# Side-chain substitutions in a minibinder against a Sel1 repeat protein

The site on this Sel1 repeat family protein from Morganellaceae poses a mixed chemical problem. Its largely helical surface interleaves aromatic and aliphatic side chains with charged ones, so a binder must cover nonpolar patches without stranding polar groups. All structures and binding changes described here come from computation, not measurement.

Target sequence: MKNRWIKIIFFSTAIMLSGNTMADILVPDKVYSHDPDFLASSNIKMPNTKDEFYSLIKLADDGNSEANWMVSVIYQQSGNNVEAEKYYQRSIDRQDDYMGPSAVNLGYMYDKNNNIKKAMELFHQAGDAGYYGGYQAVGTEYFLGRDIPLDFEKARFYYKKAAELGCYECQYYIDNWDEVVKLKMKDLKIEK

Starting 63-residue minibinder: MEEEVLNELNEEEKKKFYDILEEAKDPKYLGGYYNRLFKRIEKLFPKADKTLLFKIMYVIKSR

This is the structural model for those sequences.
Amino acid sequence: MKNRWIKIIFFSTAIMLSGNTMADILVPDKVYSHDPDFLASSNIKMPNTKDEFYSLIKLADDGNSEANWMVSVIYQQSGNNVEAEKYYQRSIDRQDDYMGPSAVNLGYMYDKNNNIKKAMELFHQAGDAGYYGGYQAVGTEYFLGRDIPLDFEKARFYYKKAAELGCYECQYYIDNWDEVVKLKMKDLKIEK
Amino acid sequence: MEEEVLNELNEEEKKKFYDILEEAKDPKYLGGYYNRLFKRIEKLFPKADKTLLFKIMYVIKSR
């Protein structure tokens, strides 16, 4: 009875390839809704189909900040950076509960497009709004020295600001500062 | 730095390392997520001292 199986698989394959598997892979994990560093909501199910995604978009467009955040991330995960930027910028413009992580995500998108100036502005905006991830991103850029000149004093300063806002990883850097600087300097010599 | 990390890991740990490098690229692991990622790395590499943990996080951040 391969005949019905072939017909069902052809129809199902077209639907599955167009939507469901990609949405499942690319959306935020609900486990992170209990993470104090990530403002994900447990009140909205991750979309598994295109229709569920369009329903999520309607919630976002109607002003739901969690839905807006989820739509932003899903668009970015799917490679639709134009739409991802639109929804991240909407969170920033609204100054909603996801403004901080949205500004950081948008900042990294600008960094990947060779616009470190805009990226740093967005990271600062996130930090200034009280999201430690913004100052963590600023400190990291000064520590790495890849897109802006390396500056350990500024890196330490912004890691400390982020730690004061609750950045556990930043506090580890501050607590071990002399050692992490030594390792960074050794790495620079090895790479050259 | 990545080679230094690999030289300190056994084959099972190398697989975990490559898996976490790939996982960390996901935009859902941004900024504030690094706290959770750091705690996850501590659990994945329970024998790692603070220096190895820093090296792993450094490799993730520099990619």
């Amino acid at each position: 009875m391969k005949n019905r199986w072939i017909k069902i698989i052809f129809f199902s394959t077209a639907i599955m390839l167009s939507g469901n598997t990609m949405a499942d892979i690319l959306v935020p994990d609900k486990v992170y809704s209990h993470d104090p560093d990530f403002l994900a909501s447990s009140n909205i199910k991750m979309p598994n189909t295109k229709d569920e995604f369009y329903s999520l978009i309607k919630l976002a467009d109607d002003g739901n900040s969690e839905a807006n955040w989820m739509v932003s991330v899903i668009y970015q995960q799917s490679g639709n950076n134009v739409e991802a930027e639109k929804y991240y910028q909407r969170s920033i413009d609204r100054q909603d509960d996801y403004m901080g992580p949205s500004a950081v995500n948008l900042g990294y998108m600008y960094d990947k497009n060779n616009n470190i100036k805009k990226a740093m502005e967005l990271f600062h905006q996130a930090g200034d709004a009280g999201y430690y991830g913004g100052y963590q991103a600023v400190g990291t850029e000064y520590f790495l020295g890849r897109d802006i000149p390396l500056d350990f004093e500024k890196a330490r300063f912004y890691y400390k600001k982020a730690a004061e806002l609750g950045c556990y990883e930043c506090q580890y850097y501050i607590d071990n500062w002399d050692e992490v600087v030594k390792l960074k300097m050794k790495d620079l010599k090895i790479e050259k | 730095m990545e080679e230094e990390v690999l030289n300190e890991l056994n084959e099972e740990e190398k697989k975990k390392f490559y898996d976490i490098l790939e996982e960390a690229k996901d935009p859902k692991y941004l900024g504030g997520y690094y706290n959770r990622l750091f705690k996850r790395i501590e659990k994945l590499f329970p024998k790692a001292d603070k220096t190895l943990l820093f090296k792993i996080m450094y490799v993730i951040k520099s990619r």

Each design adds substitutions to the parent, the best design so far, and is compared with it. The starting binder is the first parent.

## Helices 3 and 4 and the loop before them

Engagement of the target by the N35R/E42D variant is predicted to wane. In the parent, binder Asn35 on helix 3 hydrogen bonds to target Tyr132 and to the backbone of Gly166, Tyr168 and Glu169. Arg35 only rests against Tyr168, plausibly because it is too long to place its polar groups in that network. Binder Asp42 gives up the faint contact of Glu42 with target Tyr168. This design alone cannot separate the two effects.

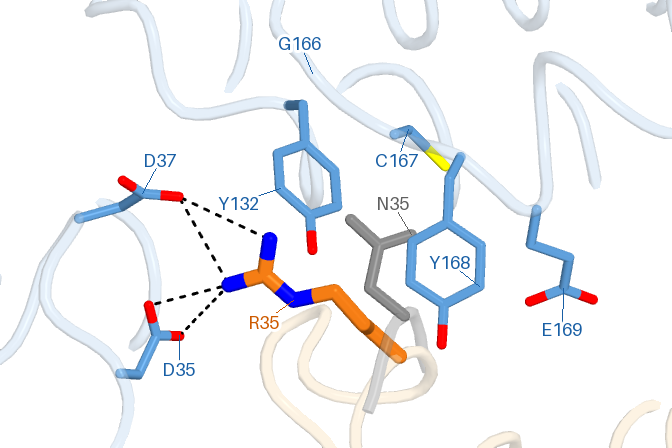
N35R near target Tyr132, Tyr168 and Glu169, with the old side chain gray, the new one orange and target residues blue. Here and below, any dashes link polar atoms that lie close in one sampled model; the text goes by what most predictions agree on, which may be fewer bonds.

For F54R, the predicted outcome is a large loss of affinity. Binder Phe54 on helix 4 lies against target Phe143, Tyr173, Val180 and Leu183, whereas the arginine variant cannot be placed reliably on the target. The likely cause is the replacement of a well-fitted ring with a charge that is costly to bury in a hydrophobic patch.

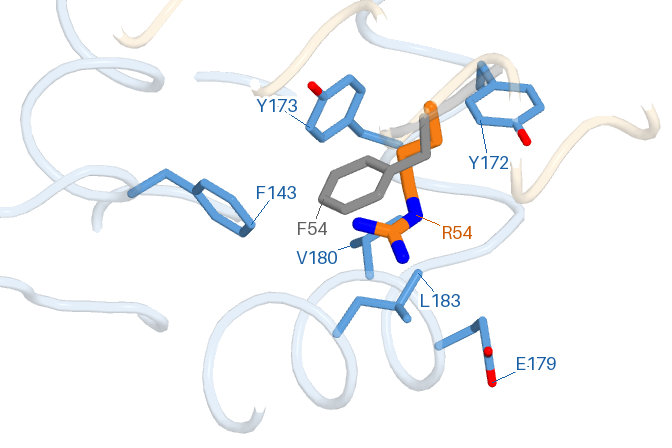
F54R laid onto the parent's pose, with target Phe143, Tyr173, Val180 and Leu183.

For this binder, G32N with N35F hinders modelled binding. In the binder's loop, Asn32 exchanges the backbone hydrogen bond of Gly32 to target Tyr132 for one to Asn105, and meets Trp69 and Pro101. Binder Phe35 still touches Tyr132, but its ring cannot supply the amide's hydrogen bonds. The pose shifts, and either substitution could be responsible for the decline.

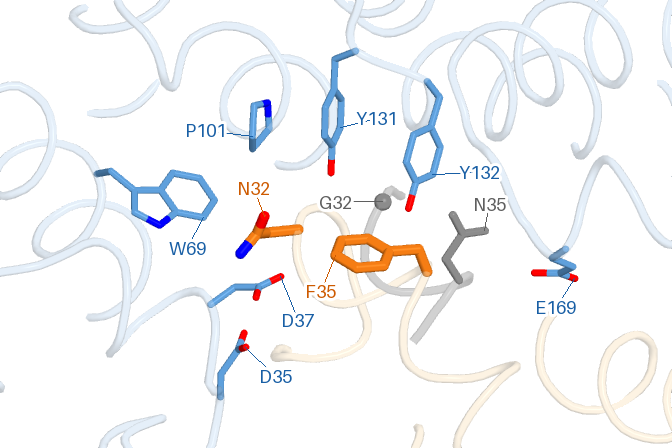
G32N and N35F, with target Trp69, Pro101, Tyr132 and Glu169.

With R36V, predicted engagement persists essentially unchanged. Binder Arg36 on helix 3 only grazes target Asp35 and Asp37, so there is apparently little ionic pairing to lose. Valine settles against Asp35 without evident benefit.

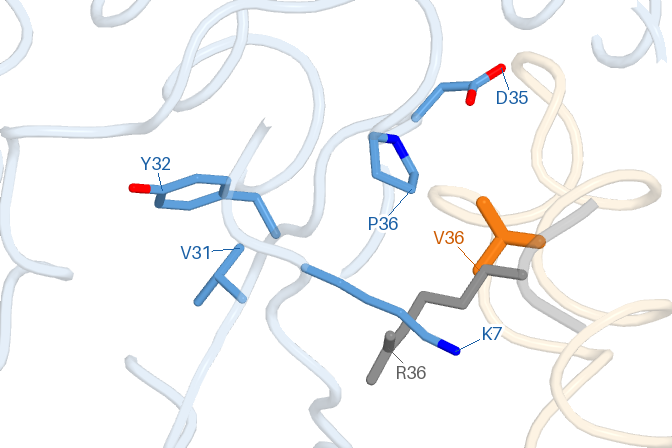
R36V near target Val31, Tyr32 and Asp35.

For E42D alone, the predicted outcome is no real change in affinity. The shorter acid loses only a marginal contact with target Tyr168. This points to N35R as the source of the loss when the two are combined.

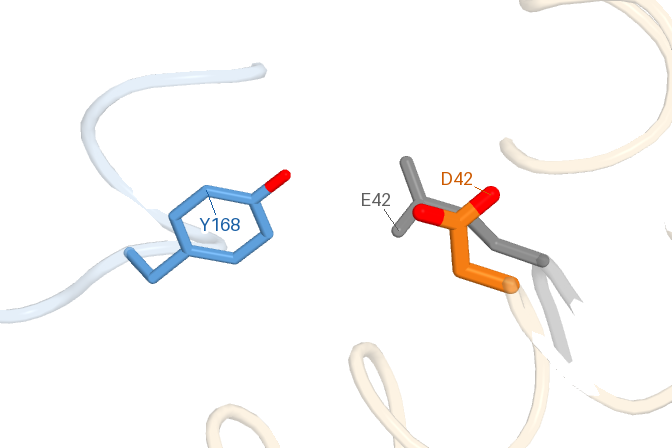
E42D beside target Tyr168.

The pair L30F and R36Q is binding-neutral in the model. Binder Leu30 leans on target Tyr108, while the larger Phe30 merely skims Gln76, Asn105, Tyr108 and Lys112. Binder Gln36 gains a hydrogen bond to target Asp35. These changes may offset each other, or both may be minor.

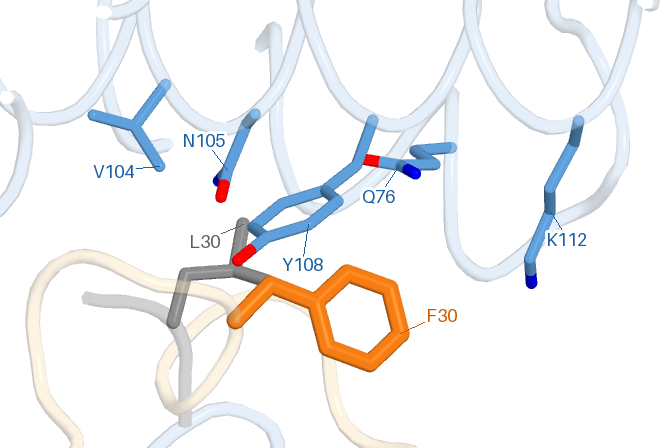
L30F among target Gln76, Asn105, Tyr108 and Lys112.

Engagement by the E42W/M57R variant is predicted to fall sharply, and no dependable pose emerges. In the parent, binder Met57 on helix 4 lies against target Glu169, and Glu42 just reaches Tyr168. Arginine might seem a natural partner for Glu169, but a nearby opposite charge does not ensure a fit. Either it or the bulky tryptophan could disrupt the interface.

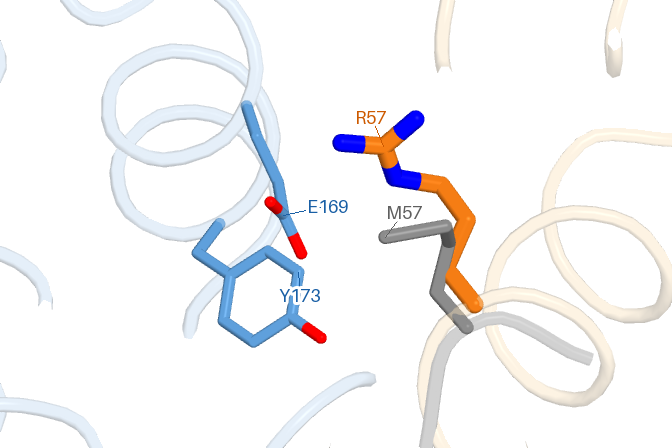
M57R near target Glu169 and Tyr173.

## The C-terminus and the region around helix 2

For R63N, the predicted affinity is about the same. The binder's terminal Arg63 has only glancing contact with target Arg146, and asparagine makes no lasting contact. Removing a positive charge near another brings no apparent advantage, perhaps because the chain end is exposed to solvent.

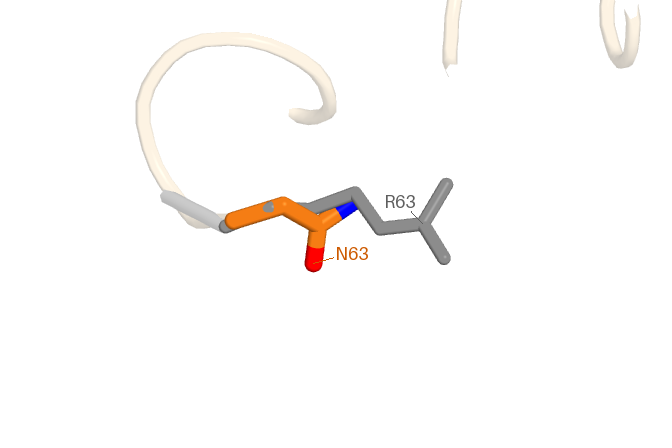
R63N, with no target residue close enough to draw.

D26N with Y33K is expected to be binding-neutral. On binder helix 2, Asn26 preserves the hydrogen bond of Asp26 to target Gln77, which evidently needs no charge. On helix 3, Lys33 loses the light contacts of Tyr33 with target Tyr131 and Tyr132. The backbone bond from binder Gly32 to Tyr132 also disappears without a net penalty.

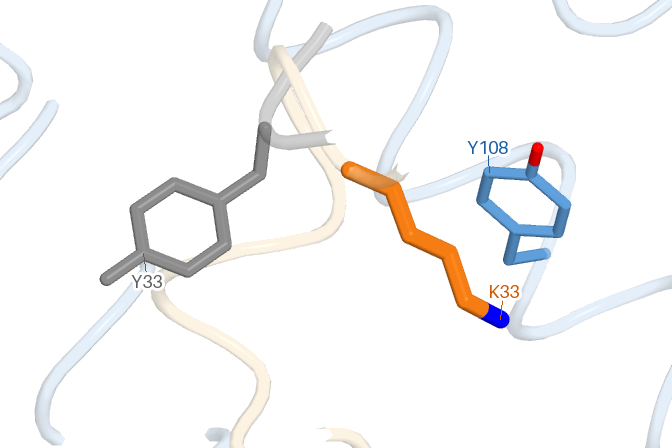
Y33K near target Tyr108, with the parent laid onto the new pose.

Modelled engagement by the R63Y variant holds steady. Like arginine, the binder's tyrosine only brushes target Arg146, so its ring finds little to cover. The pose shifts and binder Gly32 again loses its bond to target Tyr132, suggesting that this bond is dispensable.

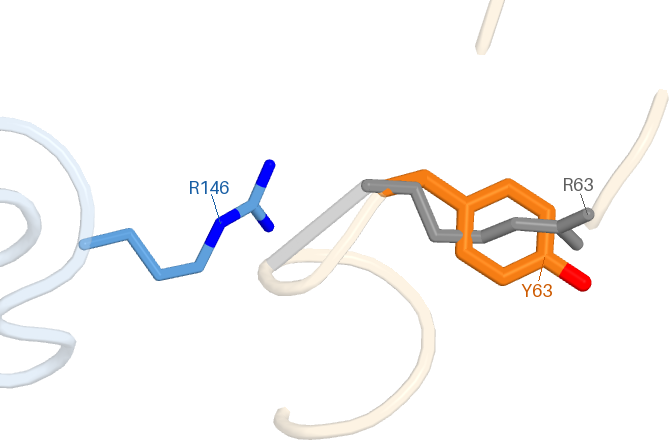
R63Y beside target Arg146.

For D19K, the predicted outcome is a gain of affinity, and this design becomes the parent. Neither residue at this helix 2 position keeps contact with the target. The pose shifts, loosening binder Pro27 from target Gln76, Gly32 from Tyr132 and Tyr34 from Gln136. The contacts do not explain the gain, although the charge reversal might act through long-range electrostatics or the binder's own fold.

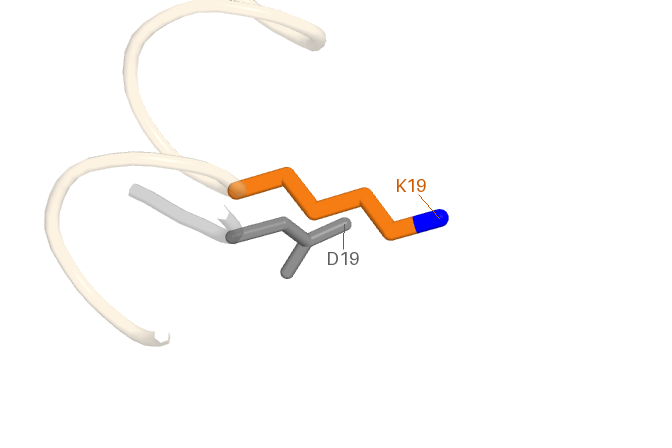
D19K, with no target residue close enough to draw.

## Positions 27, 34, 35 and 62

On the Lys19 parent, P27N with Y34M helps predicted binding, and both substitutions are carried forward. Binder Pro27 has no persistent target contact in this parent, while Asn27 lightly touches target Val31 and His34. Binder Met34 grazes target Gln136 and Glu169 much as Tyr34 does, but no longer reaches Tyr108. Such faint contacts offer little explanation. Replacing proline may let the end of helix 2 adopt a more suitable shape.

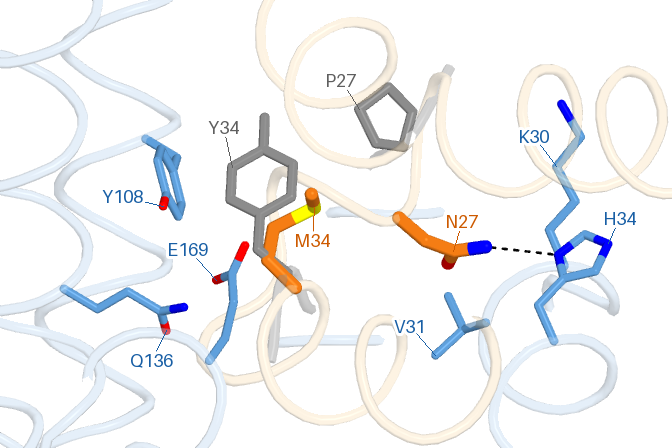
P27N and Y34M, with target Val31, His34, Gln136 and Glu169.

Engagement by the N27P/N35D variant is computed to weaken. The binder's restored Pro27 sits against target Gln76 and Gln77, while Tyr29 loses contact with target Tyr108. Binder Asp35 retains the modelled hydrogen bonds to target Tyr132 and the backbone of Tyr168 and Glu169, but brings a negative charge near Glu169. That charge, the proline or both may account for the loss.

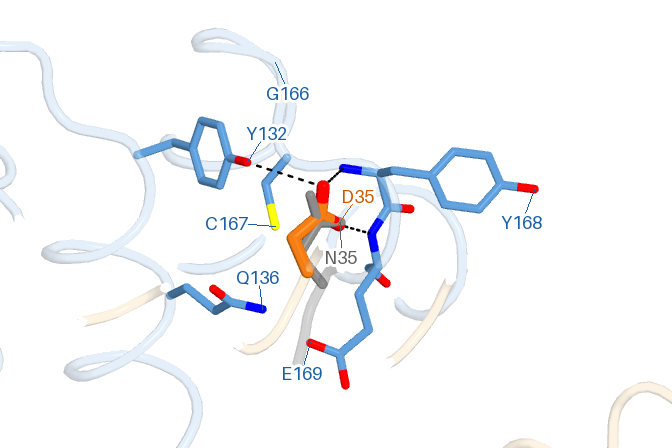
N35D among target Tyr132, Cys167, Tyr168 and Glu169.

For M34Y, the predicted outcome is no appreciable change in affinity, so the parent keeps methionine. The binder's returning tyrosine skims target Tyr108 and Thr140 as well as Gln136 and Glu169. Because this reversal costs little, P27N is the likelier source of the gain from P27N/Y34M.

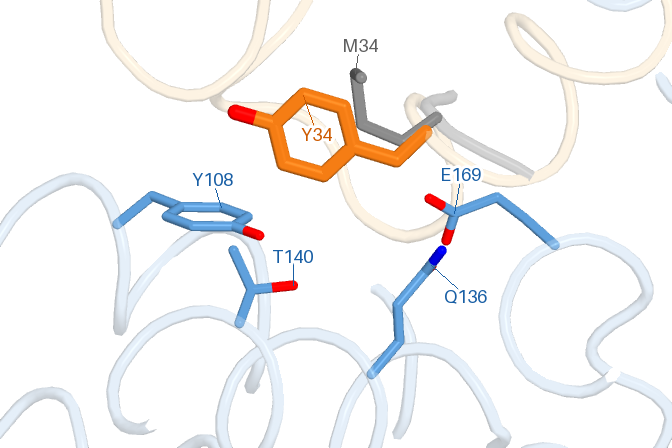
M34Y near target Tyr108, Gln136, Thr140 and Glu169.

Together, M34Y and S62T are binding-neutral in the model. Binder Tyr34 again makes only light contacts, with target Gln136, Thr140 and Glu169. At the end of helix 4, binder Thr62 keeps the hydrogen bond of Ser62 to target Arg146. That bond uses the binder's backbone, which probably explains why the added methyl group is tolerated.

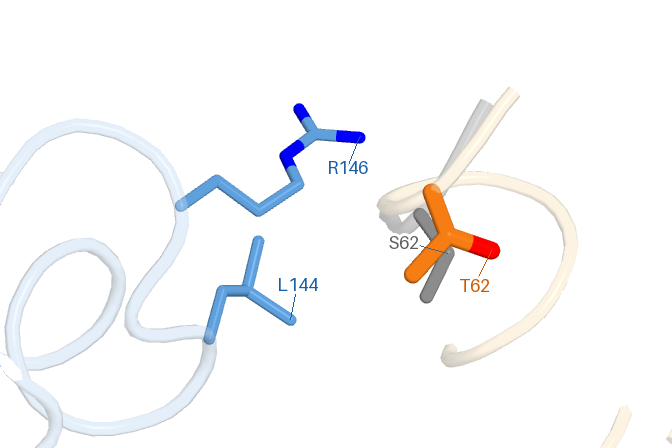
S62T beside target Leu144 and Arg146.

## The resulting interface

The best design carries D19K, P27N and Y34M. Its predicted binding is far better than that of the starting binder, and its interface is modelled with confidence.

Final sequence: MEEEVLNELNEEEKKKFYKILEEAKDNKYLGGYMNRLFKRIEKLFPKADKTLLFKIMYVIKSR

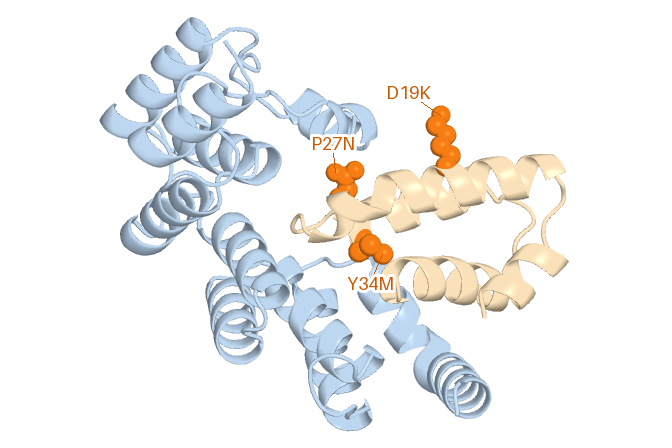
The final complex, with the target pale blue, the binder pale orange and the side chains that differ from the start as orange spheres.

The predictions favor an interface carried by binder helices 3 and 4. Phe54 supplies a hydrophobic ring for the target patch around Phe143, Tyr173, Val180 and Leu183. Asn35 supplies a compact, neutral amide for target Tyr132 and the backbone of Tyr168 and Glu169. Every design that replaces it fares worse, though each also carries another substitution.

Other modelled contacts are untested by substitution. Binder Phe38 lies against target Tyr168, Glu169 and Tyr172, and binder Tyr58 covers target Phe143 and Leu144 while hydrogen bonding to Lys184 and Asp187. Binder Lys61 and Glu4 form salt bridges with target Glu169 and Lys186, respectively.

Away from these anchors, the predictions favor lysine at binder position 19 and probably asparagine over proline at 27, for reasons the contacts leave unclear. Positions 34, 36 and 63 tolerate the alternatives tried. The changes to avoid are arginine at 54, the E42W/M57R combination and, more tentatively, a bulky or charged side chain at 35.